Mutations in a minibinder against a Bacillales amidase

The starting design was an 86-residue helical minibinder, set against N-acetylmuramoyl-L-alanine amidase from Bacillales, or possibly one domain of it. All structures and binding effects here are model predictions, so experiments might show something different.

Target sequence: MAVITGPLLNMMKGENTGGVMMAVVKASSADVDLMARLLRAEAEGEGKQGMLLVGNVGINRVRANCSDFKGLRTIRQMVFQPHAFEAVTHGYFYQRPRESERRLARRNINGERFWPAKFSLWYFKPPGNCPQTWYGQPFVARFRSHCFYQPTGETCENVYNTF

Starting design: MEKEKLKKELDDLIATAEKLKNNNPTDEEKIELFERFALVIIKIANYYENDEERVEKLRELAKAFFEKDSDEDKKDVLEEVKKVIE

The binder met the target mainly through helices 2 and 3. Its F34, A38 and L39 lay against target F80, while A38, I41, I42, A62 and F66 gathered around target Y94. Binder E35 and E49 formed salt bridges with target R76 and R96, respectively.

Step 1. With K30M, F34N and R59Y, the starting design became a far stronger predicted binder. In helix 2, N34 lost the phenylalanine's contact with target V88 but stayed against F80 and hydrogen-bonded to its backbone. In helix 3, Y59 gave up the arginine's hydrogen bond to target G91 while packing on both G91 and Y94. M30 only grazed target P82. Binder I31 gained target Q77, F80 and Q81, though A38 and L39 lost contacts. No single mutation could be credited, and all three were carried into the working design.

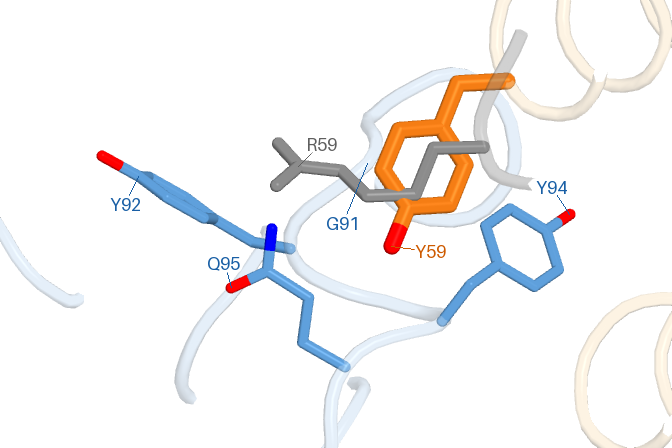
R59Y near target G91 and Y94, with the old side chain gray, the new one orange and target residues blue. Dashes in these pictures mark polar contacts in a single prediction; the text counts only contacts that most of the models share.

Step 2. For the A38L variant, binding was expected to be weaker than the working design's. The helix 2 alanine had rested on target F80. Leucine reached V88 too, but the binder sat differently, suggesting that the original arrangement had little room for it.

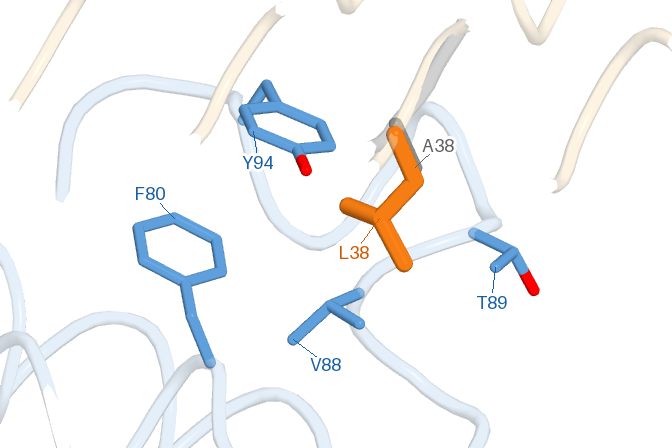
A38L near target F80 and V88, with the old binder laid onto the new pose.

Step 3. The I31E substitution underperformed the working design in the prediction. Isoleucine had packed on target Q77, F80, Q81 and P82, whereas glutamate held no lasting contact and the pose changed. A charged group was probably a poor replacement for that hydrophobic packing.

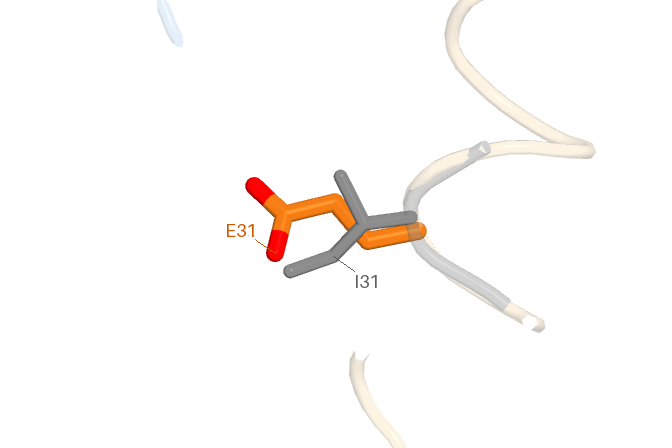
I31E, with the old binder laid onto the new pose and no target residue close enough to draw.

Step 4. Owing to M30I, N34Y and Y59L together, the modelled complex weakened. I30 and Y34 both packed on target P82, and L59 still met G91 and Y94. Y34 stayed on target F80 without the backbone hydrogen bond. That loss, or the smaller side chain at binder position 59, may have outweighed the added packing.

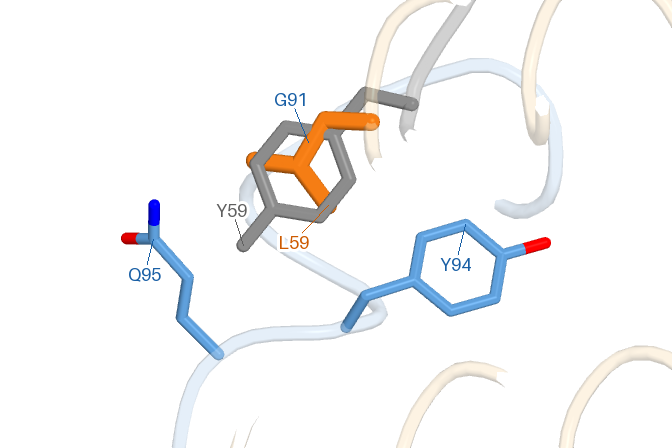
Y59L beside target G91, Y94 and Q95.

Step 5. The form carrying L39I and I42V, both in helix 2, was predicted to perform far worse than the working design. In an altered pose, V42 lay on target R76 and F80 instead of R37 and Y94, and the previously unengaged position 39 brushed F80. Shortening I42 may have loosened an anchor, though L39I could also have contributed.

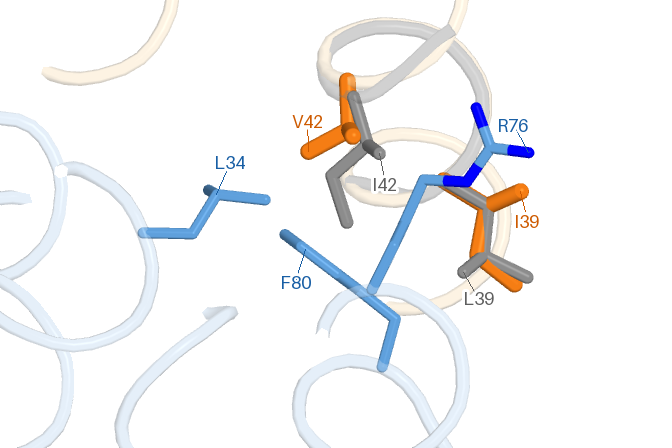
L39I and I42V near target L34, R76 and F80, with the old binder laid onto the new pose.

Step 6. D27Q in the binder strengthened predicted binding. The helix 2 aspartate had made no consistent contact, but glutamine packed on target Q81 and hydrogen-bonded to it. Its longer reach and neutral amide plausibly suited this polar loop residue. The mutation joined the working design.

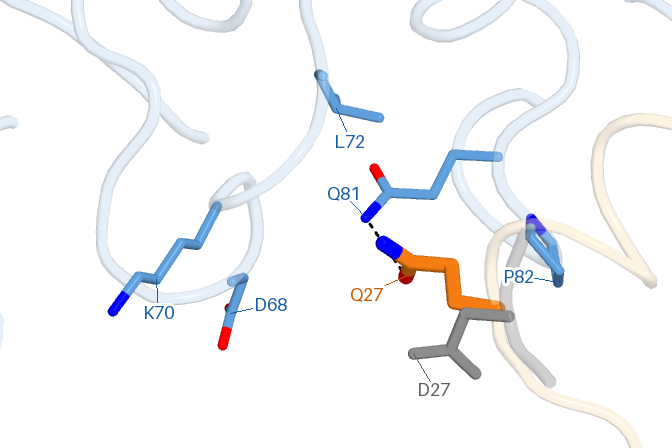
D27Q near target K70, Q81 and P82.

Step 7. The variant with N46E and E67K was a stronger predicted binder than the working design. Position 46, in helix 2, traded a glancing contact with target R96 for one with R37. Loop position 67 lost its faint touch on target T89, while neighboring binder K68 settled against target H83. A negative charge near the arginines may have helped, but these contacts did not clearly explain the gain. Both mutations were kept.

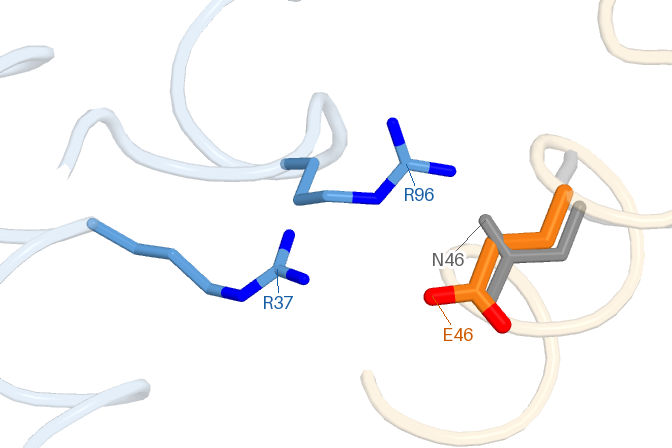
N46E with target R37 and R96.

Step 8. For I42D, the expectation was far weaker binding than the working design's. Isoleucine had packed on target R37 and Y94, and with aspartate the binder could not be placed reliably. Despite the nearby arginine, the site seemed to need hydrophobic bulk more than an opposite charge.

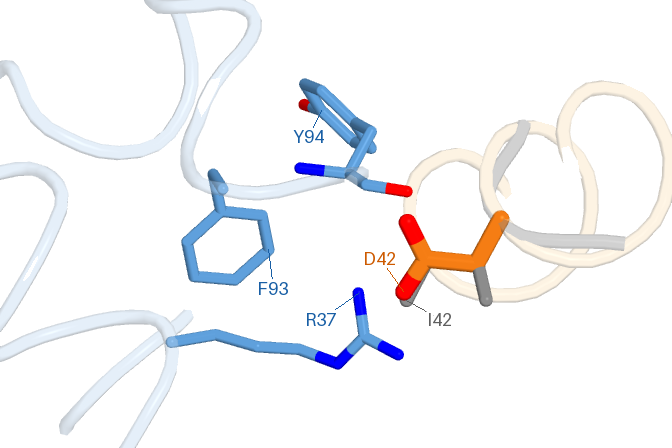
I42D near target R37, F93 and Y94, with the variant laid onto the earlier design's pose.

Step 9. The set I31L, K63E and F66E fell far below the working design in predicted binding. No dependable pose remained. I31 had fitted against target Q77, F80 and Q81, and in helix 3, K63 had lain on target T89 and F66 on V88. Putting carboxylates against that uncharged patch was a plausible cause, although the reshaped residue 31 could not be excluded.

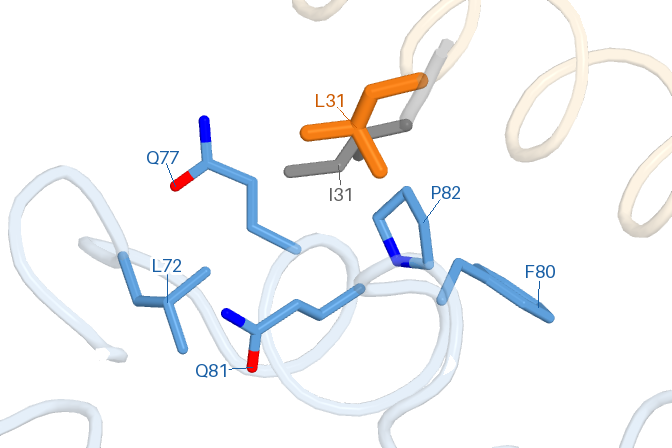
I31L near target Q77, F80, Q81 and P82.

Step 10. With I31A, N34F and I42F, the computed complex weakened greatly. Its geometry was too uncertain to read. Alanine removed most of the side chain that had met target Q77, F80 and Q81, F34 could not supply the asparagine's hydrogen bond, and F42 may have crowded target R37 and Y94. Their shares could not be separated.

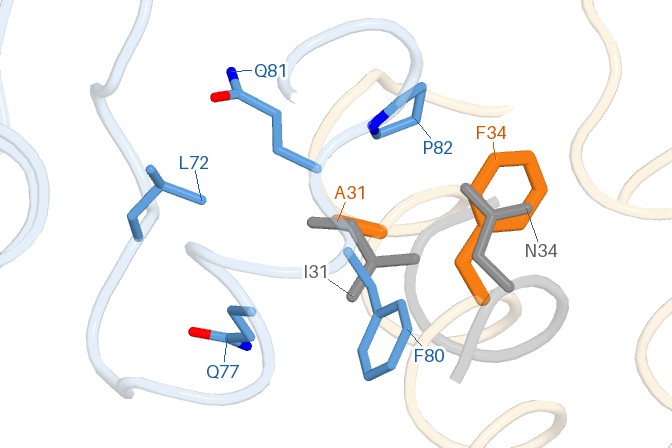
I31A and N34F near target Q77, F80 and Q81.

Step 11. The K19E form was predicted to perform on a par with the working design. Neither residue at this helix 1 position engaged the target, which probably explained why reversing the charge mattered little. K19 stayed.

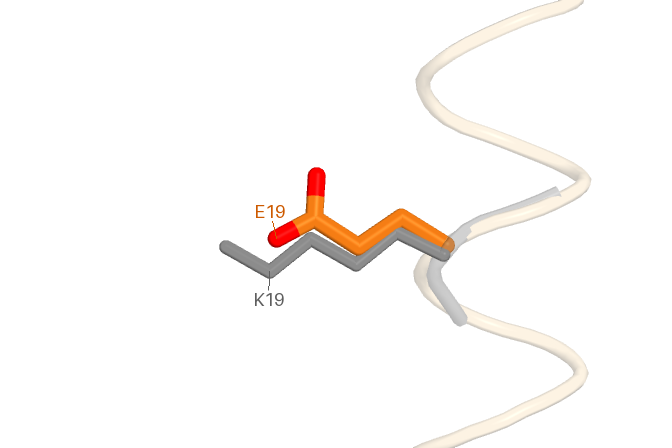
K19E, with no target residue near enough to draw.

Step 12. D76K in the binder left predicted binding essentially as it was. This helix 4 position stayed clear of the target. Elsewhere, binder K67 gained a salt bridge to target E86 as binder K68 left H83, with no apparent net benefit. The mutation was not kept.

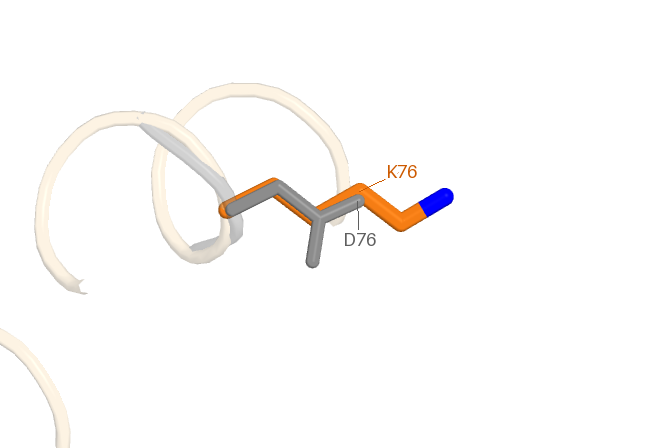
Binder D76K, with no target residue within drawing range.

Step 13. Carrying Q27P, E35Y and A38Q, the design was a far weaker predicted binder. It had no trustworthy pose. Proline could not reproduce the hydrogen bond to target Q81 and may have disturbed helix 2, while tyrosine removed the charge that had paired with target R76. Glutamine added bulk beside target F80, where leucine had already fared poorly.

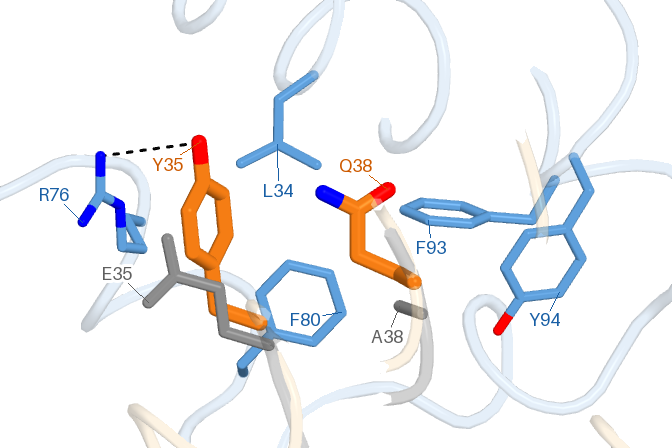
E35Y and A38Q near target R76, F80 and Y94.

Step 14. For E46D, binding was expected to be level with the working design's. The shorter acid skimmed target R96 instead of R37. Either length seemed adequate at this loosely engaged position, and E46 stayed.

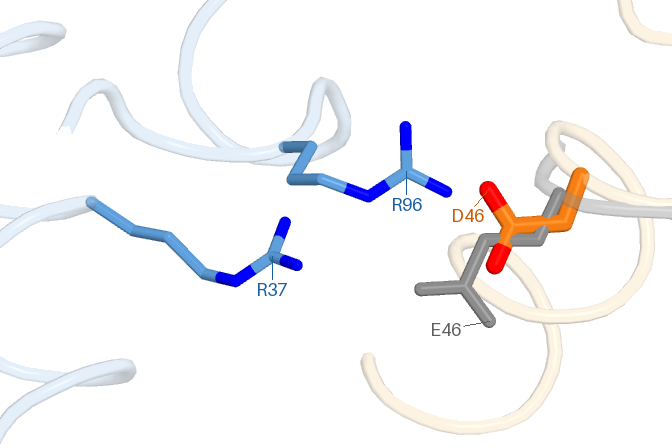
E46D with target R37 and R96.

Step 15. The set Q27L, E35I and K68V matched the working design in the prediction. L27 exchanged the hydrogen bond to target Q81 for packing on P82. I35 lost the salt bridge but packed on target R76, Q77 and F80, and V68 let go of H83. Binder I31 shifted from target F80 to P82, while binder L39 and K67 picked up target L34 and T89, respectively. New packing may have offset the lost polar bonds. None of the mutations was adopted.

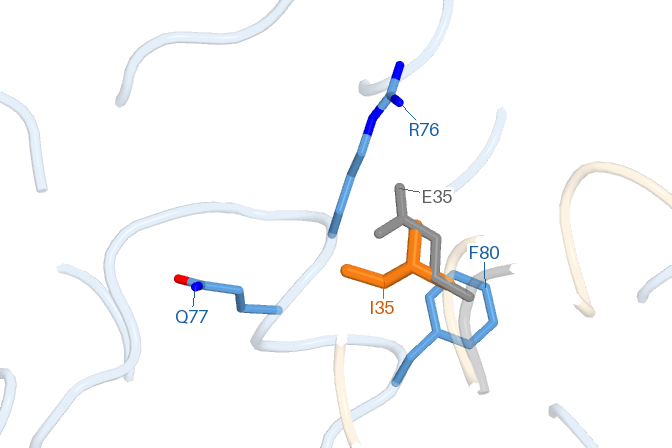
E35I beside target R76, Q77 and F80.

Step 16. Owing to A38Q and K63T, the modelled complex weakened sharply. The binder's placement became uncertain, with the residues that had rested on target F80 and T89 both replaced. As in steps 2 and 13, crowding at binder position 38 was a likely cause, though shortening K63 may also have cost something.

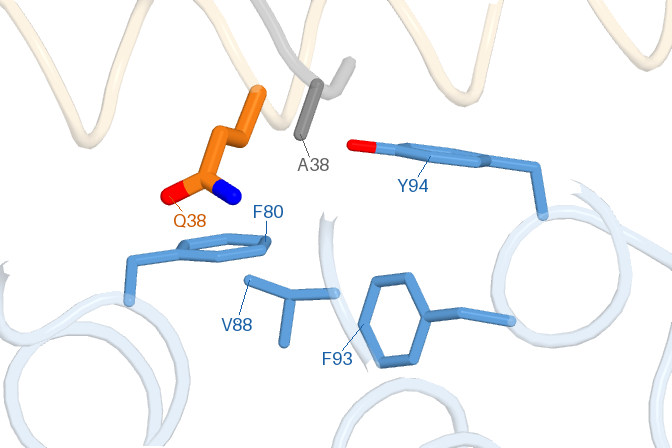
A38Q near target F80, V88 and Y94.

Step 17. The form with N34L and F66V was computed to perform far worse than the working design. L34 still packed on target F80 but lacked the backbone hydrogen bond. V66 touched target V88 and T89, binder K67 gained T89, and binder K68 left H83. The missing hydrogen bond, the lost aromatic bulk or both probably drove the decline.

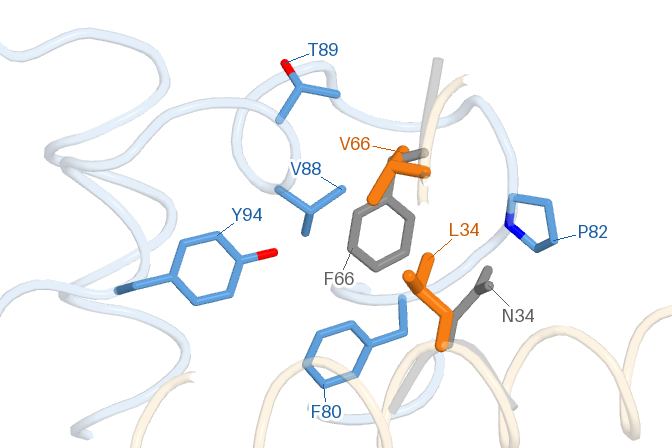
N34L and F66V near target F80, V88 and T89.

The best design overall was the one from step 7. It carried D27Q, K30M, F34N, N46E, R59Y and E67K, had a confidently modelled interface, and was predicted to bind far better than the start.

Final design: MEKEKLKKELDDLIATAEKLKNNNPTQEEMIELNERFALVIIKIAEYYENDEERVEKLYELAKAFFKKDSDEDKKDVLEEVKKVIE

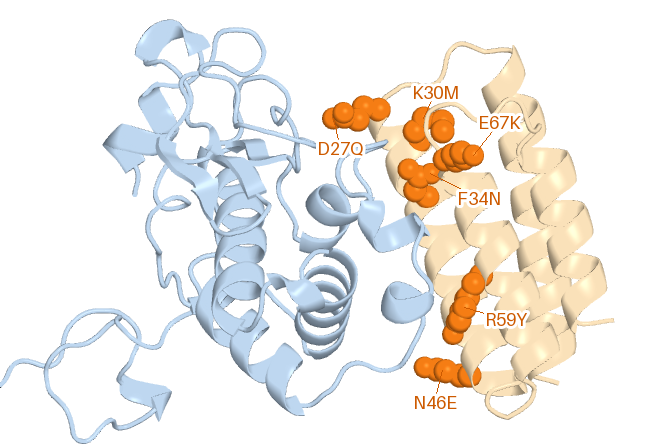
The whole final complex, with the target pale blue, the binder pale orange and side chains that differ from the start as orange spheres.

For this target, the predictions favored close packing around its F80 and Y94. On the binder, that meant hydrophobic isoleucines at 31 and 42 and a small alanine at 38, each supported by a single mutation. They also favored N34 for its hydrogen bond to the target's F80 backbone, and aromatic Y59 and F66 against target Y94 and V88, although these were only changed in combinations. Binder I41, A62 and K63 completed the packing.

Around that core, the predictions preferred glutamine to aspartate at binder position 27 and accepted either acid at 46. The E35 salt bridge appeared replaceable in a variant with added hydrophobic packing, and charge reversals at binder positions 19 and 76 made little difference. The changes to avoid were acids at 31 or 42, larger side chains at 38 and, less certainly, any residue at 34 that gave up the backbone hydrogen bond.